The starting design is a 63-residue minibinder that sets three helices against a protein kinase domain-containing protein.

Target sequence: MSDVLFGKVIGRGMERICYANPNNPKTCFKVSRLGHDIQSRREIHYFDFLKKRNISADFLPKYYGYRKTKEFLIIEQELFASDESTRAMLLGDYVKQASEQAIVQLEQKLKEIKNEMIQKNIIISDIRPANMMVLEKSNGGLKRIVFLDGFGSPEFIPLPIYCPYFGRKKIERQWAKFRRHYYNEKQRG

Starting binder: MDEDEKEIIEFLKEISKKGINNKDAIKEILKEMGVDDPDDQEEVVEKLFKFLRKFRIDFFKED

The two are predicted to dock like this:
Amino acid sequence: MSDVLFGKVIGRGMERICYANPNNPKTCFKVSRLGHDIQSRREIHYFDFLKKRNISADFLPKYYGYRKTKEFLIIEQELFASDESTRAMLLGDYVKQASEQAIVQLEQKLKEIKNEMIQKNIIISDIRPANMMVLEKSNGGLKRIVFLDGFGSPEFIPLPIYCPYFGRKKIERQWAKFRRHYYNEKQRG
Amino acid sequence: MDEDEKEIIEFLKEISKKGINNKDAIKEILKEMGVDDPDDQEEVVEKLFKFLRKFRIDFFKED
């Protein structure tokens, strides 16, 4: 088992610290302590579940697998950062500053994402503006909306990921919650 | 208890109320609910039985 070099801290949560990957600017590491890694194990299982079934979507980050060390469970995942051609911003922040035209494009894309989630039964248990990144082209125009976290289903028995009957209901509830948060973000802007 | 957990509990109650205690019957219910892959059916059934066995829960002991 080799040592993994971590870059600067990008984010912190209850279970995980997210670090830049010093050897690949396009990825990050989500790091959990062994024994305190329930969220990470759920994500690994869910991304493996999707891979086995050839389920993919542009609103999901690329998943590059995981490693275990003596102390840590480490997930490598796509990192969303601004560069010369692309501006990356949390959806909540984007909505506060976006033009009316940009909002129209954004809302159309959000509808398409919801429909794709339903069609493919893709479960994300944290659909909120604060958990979503907008990628915009430097010359304007929406490039991509992507989720940062919440992949899979945290229920004790994760029926939604297997069963479209439960999956559809969960997706509808999550998007209903999203609409409330999204409306609040627009009002503040 | 969130809405998604409530629905799972309601599903468990319905299975118990119908007296369903065999895998094939549960797999048919899962198929009707959109779980078409037999491996997925088996996975879900095993998780359901593991949960019920671990906690020895009787969801219908209400009177």

Binder residues Ile8, Phe11, Met33, Leu48 and Phe51 cover a hydrophobic target patch that includes Phe156, Ile157, Leu159, Tyr165 and Phe166. Acidic side chains on helix 1 pair with target Lys169, Lys170 and Arg173, while helix 3 rests against target Tyr162. Below, residues numbered above 150 are the target's, and the others are the binder's unless stated. All structures and binding outcomes here are predictions, with no measurements behind them.

## Mutant 1

Problem: Loop residue Val35 touches Cys163, and Phe51 in helix 3 lies against Phe156 and Ile157. Is Val35Ser/Phe51Leu a gain, a loss or neutral for binding?

Solution: A large predicted loss, with no reliable binding pose. Both mutations remove hydrophobic surface, which may be the cause, but their effects cannot be separated.

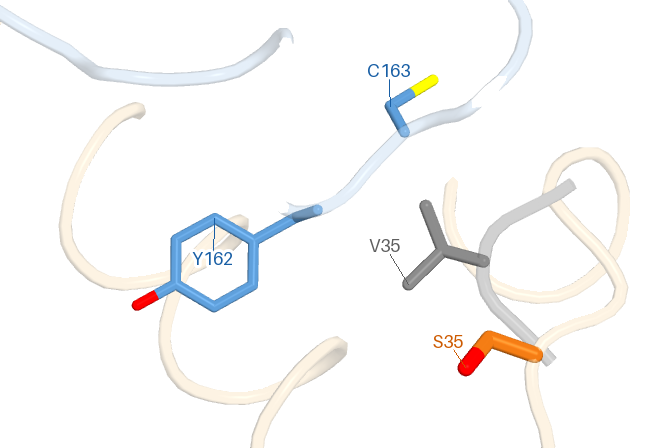
Val35Ser overlaid on the earlier pose near Tyr162 and Cys163, with the old side chain gray, the new one orange and target residues blue. The close-ups each come from a single predicted structure, whose polar contacts are dashed; only those that persist from model to model count as bonds in the text.

## Mutant 2

Problem: Leu12 in helix 1 grazes Ile157, and Glu43 in helix 3 hydrogen-bonds to Tyr162. What is the effect of Leu12Pro/Glu43Gln?

Solution: Negative, and strongly so in the prediction. No convincing complex forms. Proline lacks the backbone NH that a helix uses, so it may disrupt helix 1.

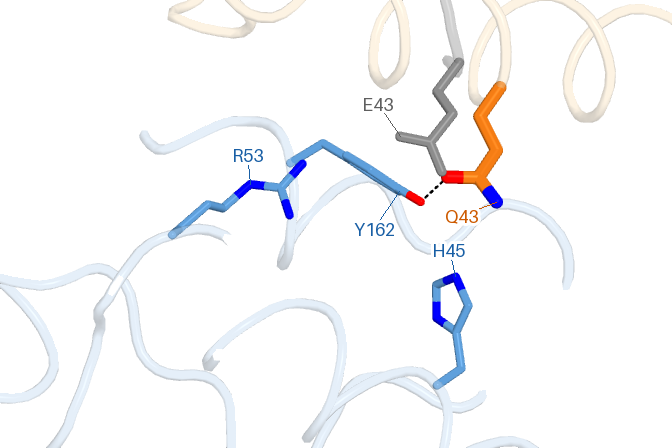
Glu43Gln with target His45, Arg53 and Tyr162.

## Mutant 3

Problem: Glu7 in helix 1 touches Phe166 and forms salt bridges with Lys169 and Arg173. Lys47 in helix 3 touches Tyr162. Glu7Asp/Lys47Met: keep or toss?

Solution: Keep; predicted binding improves, and this becomes the baseline, the design that later mutants build on. Asp7 retains the Arg173 bridge, while Met47 reaches Ile157, Pro158 and Leu159 as well as Tyr162. An uncharged chain plausibly suits that greasy surface, although either mutation could contribute.

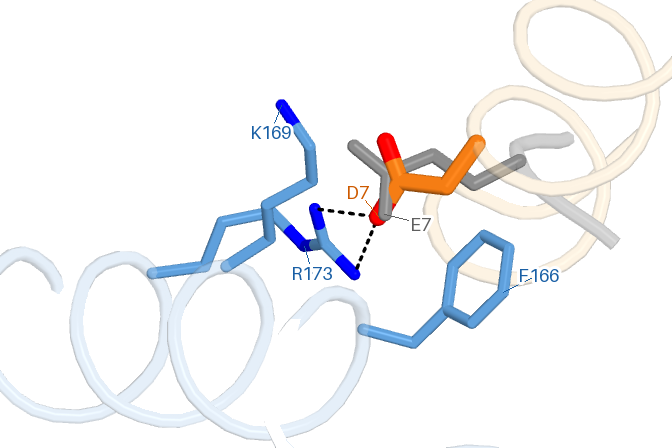
Glu7Asp with target Phe166, Lys169 and Arg173.

## Mutant 4

Problem: Glu3 in helix 1 leans on Arg173, and Phe51 on Ile157. Does binding get better or worse with Glu3Val/Phe51Thr?

Solution: Worse, by prediction. Val3 still meets Arg173, and Thr51 touches Phe156 and Ile157, so their contacts explain little. Losing an acid near arginine, or a large aromatic ring, may matter.

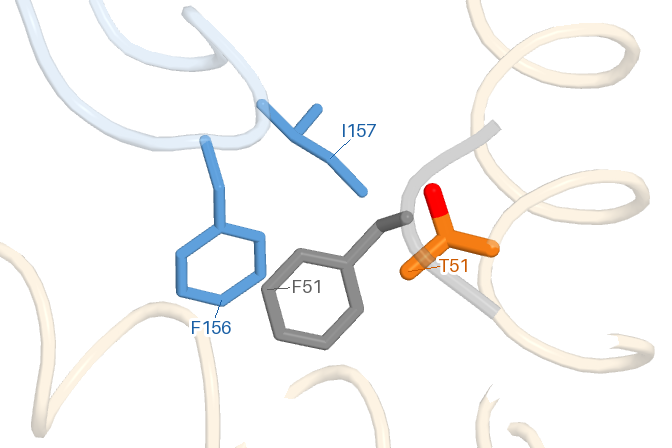
Phe51Thr beside target Phe156 and Ile157, with the old binder overlaid on the new pose.

## Mutant 5

Problem: Asp4 in helix 1 bridges to Lys170 and Arg173 but sits near the negative Glu155. Glu43 rests on Tyr162. How does Asp4Asn/Glu43Ile change binding?

Solution: It leaves predicted binding about as is, and the baseline stays. Asn4 loses both salt bridges but hydrogen-bonds to the Ile157 backbone, while Ile43 still meets Tyr162. The new bond and reduced repulsion may offset the lost attraction.

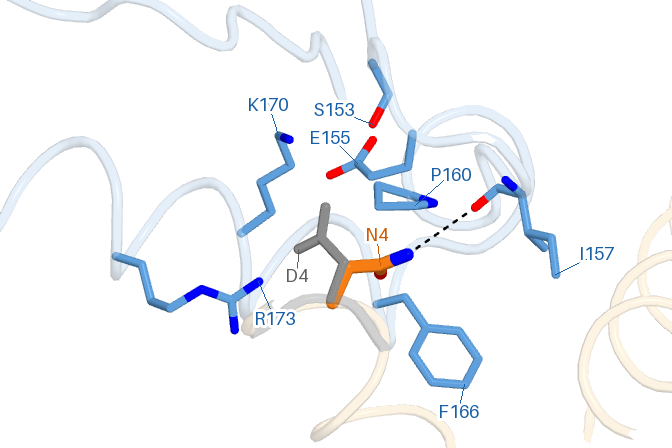
Asp4Asn with target Glu155, Ile157, Pro160, Lys170 and Arg173.

## Mutant 6

Problem: Glu3 contacts Arg173, and Val35 contacts Cys163. Would you label Glu3Lys/Val35Thr a gain, a loss or neutral?

Solution: A predicted gain, and the new baseline. Lys3 stays against Arg173, and Thr35 hydrogen-bonds to the Tyr162 backbone. Threonine offers a hydroxyl while keeping valine's branched shape, which may suit this loop. Elsewhere, Asp7 gains a bridge to Lys169.

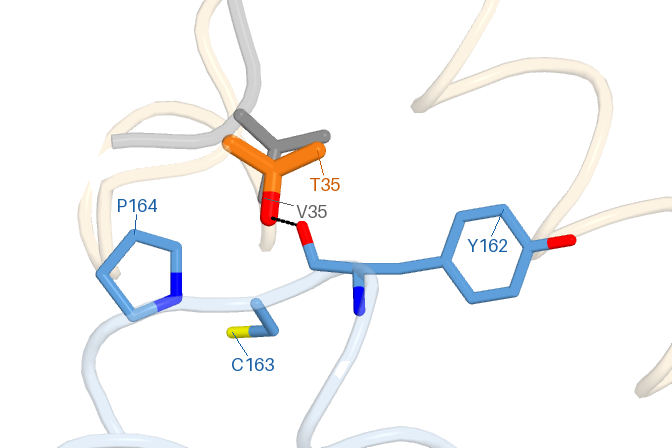
Val35Thr with target Tyr162, Cys163 and Pro164.

## Mutant 7

Problem: In helix 1, Lys3 touches Arg173, and Glu5 lies against Glu155 and Phe156. Is the effect of Lys3Glu/Glu5Asp positive, negative or neutral?

Solution: Negative for predicted binding. Glu3 keeps the Arg173 contact, but Asp5 has no steady partner, and Ile8 and Ile9 lose Phe156. Aspartate may be too short to hold this edge.

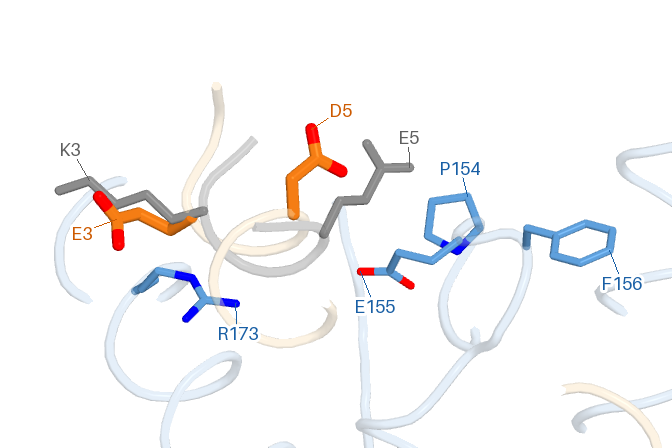
Lys3Glu/Glu5Asp with target Pro154, Glu155, Phe156 and Arg173.

## Mutant 8

Problem: Glu5 meets Glu155 and Phe156, while Leu12 only brushes Phe156. Should we keep or toss Glu5Tyr/Leu12Ser?

Solution: Toss; computed binding worsens sharply. Neither new residue holds a target contact, and the bridge from Asp7 to Lys169 disappears. Leu12 may support the binder's own fold, though it is never mutated alone.

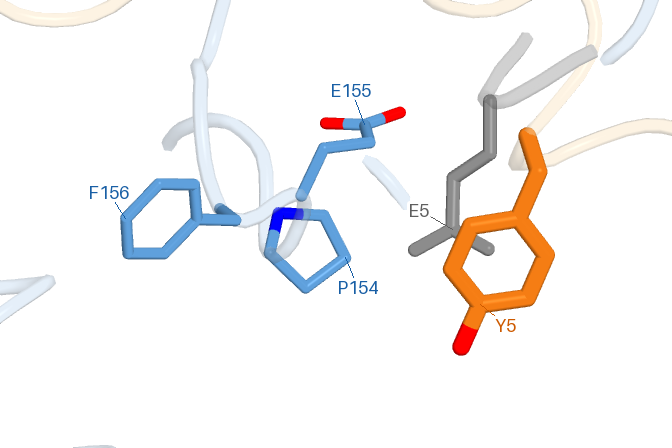
Glu5Tyr with target Pro154, Glu155 and Phe156.

## Mutant 9

Problem: Met33 in helix 2 lies on Tyr165 and Phe166, sharing a backbone hydrogen bond with Tyr165. Leu48 in helix 3 touches Ile157. Is binding better or worse with Met33Leu/Leu48Met?

Solution: Far worse, as modelled. The binder shifts, leaving Leu33 just grazing Ile157 and Leu159, and Met48 grazing Phe166. Both mutations preserve hydrophobicity, so altered shape is the likelier cause.

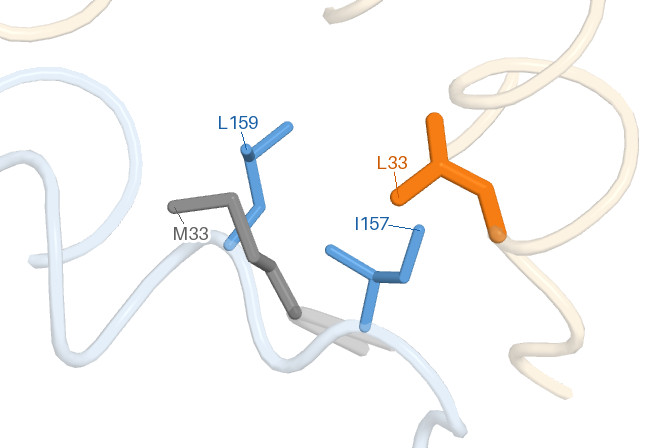
Met33Leu near target Ile157 and Leu159, with the old binder overlaid on the new pose.

## Mutant 10

Problem: Ile8 in helix 1 nestles among Glu155, Phe156, Ile157 and Leu159. Phe51 covers Phe156 and Ile157. What does Ile8Glu/Phe51Tyr do to binding?

Solution: It severely erodes predicted binding. Glu8 hydrogen-bonds to the Ile157 backbone, and Tyr51 retains only Phe156. Placing a charge among hydrophobic residues, close to Glu155, probably costs more than that bond repays.

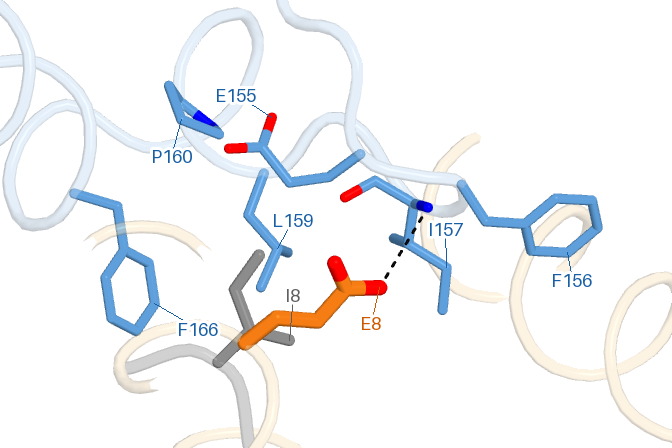
Ile8Glu with target Glu155, Phe156, Ile157 and Leu159.

## Mutant 11

Problem: Ile8 sits in the hydrophobic patch, Met33 lies on Tyr165 and Phe166, and loop residue Gly34 skims Pro164. Is Ile8Val/Met33Trp/Gly34Ser a gain, a loss or neutral?

Solution: A large predicted loss, with no dependable pose to inspect. Valine may underfill its site, tryptophan may crowd its own, or serine may strain the loop.

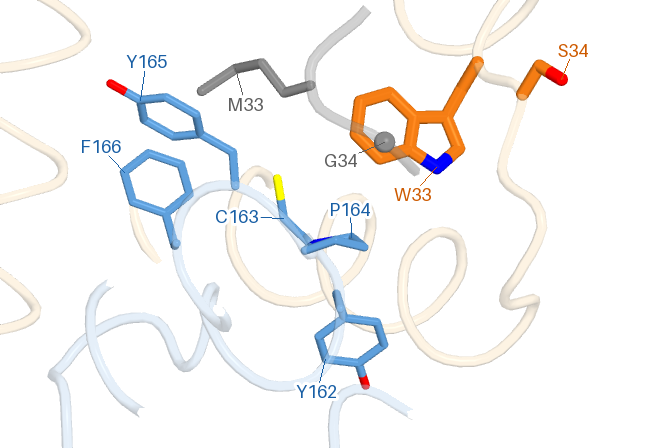
Met33Trp/Gly34Ser overlaid on the earlier pose, beside target Tyr162 through Phe166.

## Mutant 12

Problem: Asp4 pairs with Lys170 and Arg173, and Ile8 contacts Glu155, Phe156, Ile157 and Leu159. What is the effect of Asp4Glu/Ile8Met?

Solution: Negative, the prediction says. Glu4 bridges only to Arg173 and remains near Glu155, while Met8 touches just Ile157 and Leu159. The longer, more flexible chains seem to fit less well.

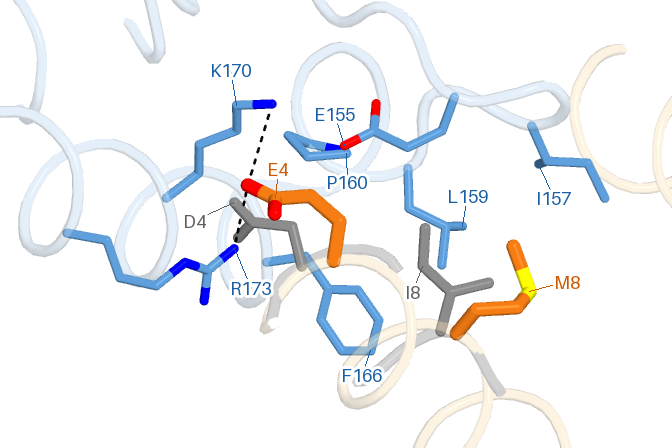
Asp4Glu/Ile8Met with target Glu155, Ile157, Leu159, Lys170 and Arg173.

## Mutant 13

Problem: Asp7 bridges to Lys169 and Arg173, beside Ile8 on the hydrophobic patch. Asp7Glu/Ile8Thr: keep or toss?

Solution: Toss; binding is expected to worsen. Glu7 preserves both bridges, whereas Thr8 loses Glu155 and Ile157. The smaller, more polar threonine is therefore the likelier cause.

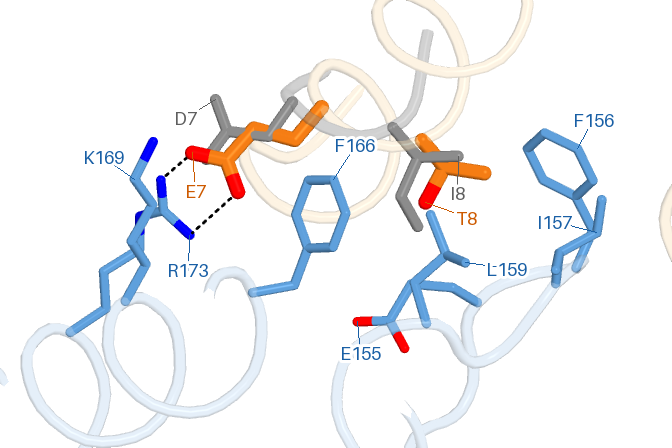
Asp7Glu/Ile8Thr with target Phe156, Ile157, Leu159, Lys169 and Arg173.

## Mutant 14

Problem: Lys3 touches Arg173, Met33 covers Tyr165 and Phe166, and loop residue Asp37 has no steady target partner. Can you tell whether binding gets worse or better with Lys3Glu/Met33Leu/Asp37Arg?

Solution: Better, by prediction, and this becomes the baseline. Glu3 stays on Arg173. Leu33 keeps methionine's contacts, including the backbone bond, and adds Cys163. Arg37 lies against target Arg53 despite their like charges. The added packing may help, but no mutation is isolated. Lys3Glu and Met33Leu each appear in an earlier losing mutant, so the accompanying mutations seem to matter.

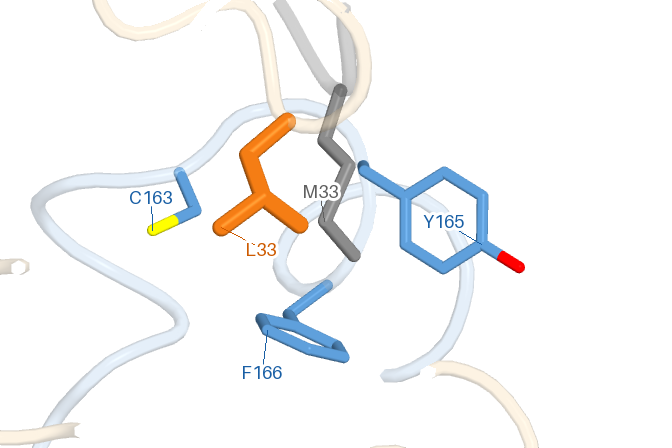
Met33Leu with target Cys163, Tyr165 and Phe166.

## Mutant 15

Problem: Ile8 now touches Leu159 and Phe166. In helix 3, Asp39 makes no lasting target contact, while Asp40 meets Tyr162 and bridges to target Arg53. How does Ile8Leu/Asp39Glu/Asp40Ser change binding?

Solution: It greatly weakens predicted binding. Leu8 keeps only Leu159, Glu39 brushes target Arg53, and Ser40 replaces the salt bridge with a hydrogen bond. Leu33 also loses its backbone bond to Tyr165. Several anchors probably loosen together.

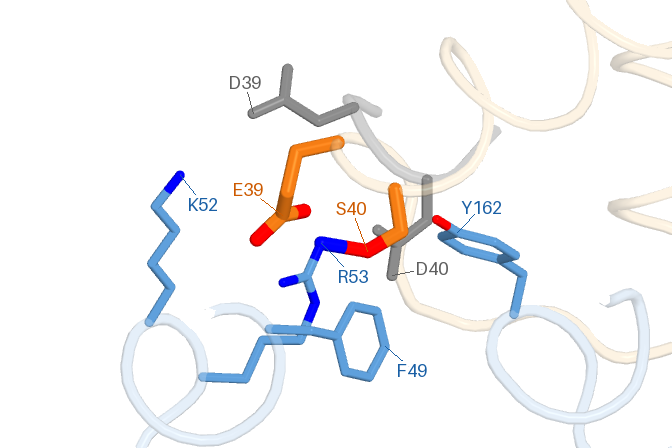
Asp39Glu/Asp40Ser with target Phe49, Lys52, Arg53 and Tyr162.

## What the target wants

The best design is mutant 14, predicted to bind far better than the start, with a confidently modelled interface. It carries Glu7Asp/Met33Leu/Val35Thr/Asp37Arg/Lys47Met, with position 3 back to glutamate.

Final binder: MDEDEKDIIEFLKEISKKGINNKDAIKEILKELGTDRPDDQEEVVEMLFKFLRKFRIDFFKED

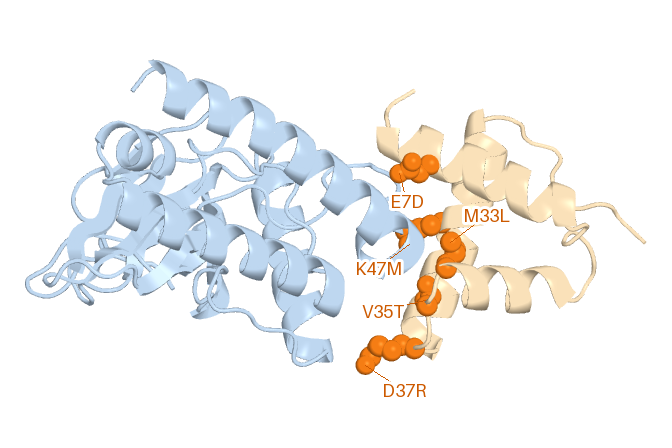
The final complex, with the target pale blue, the binder pale orange and side chains that differ from the start as orange spheres.

The predictions favor a hydrophobic center: Ile8, Phe11 and Leu33 around target Phe166, Val44 and Met47 over Leu159 and Tyr162, and Phe51 against Ile157. Around it, they favor short acids, with Asp4 and Asp7 facing the target's basic helix and Asp40 paired with target Arg53. Hydrogen bonds from Thr35 and the Leu33 backbone to the target's backbone complete the fit.

They argue against replacing Ile8, Leu12 or Phe51, since every mutant that does so fares worse, although always alongside other mutations. Above all, they suggest avoiding charge in the hydrophobic patch and proline within helix 1, and treating even similar hydrophobic side chains as different shapes.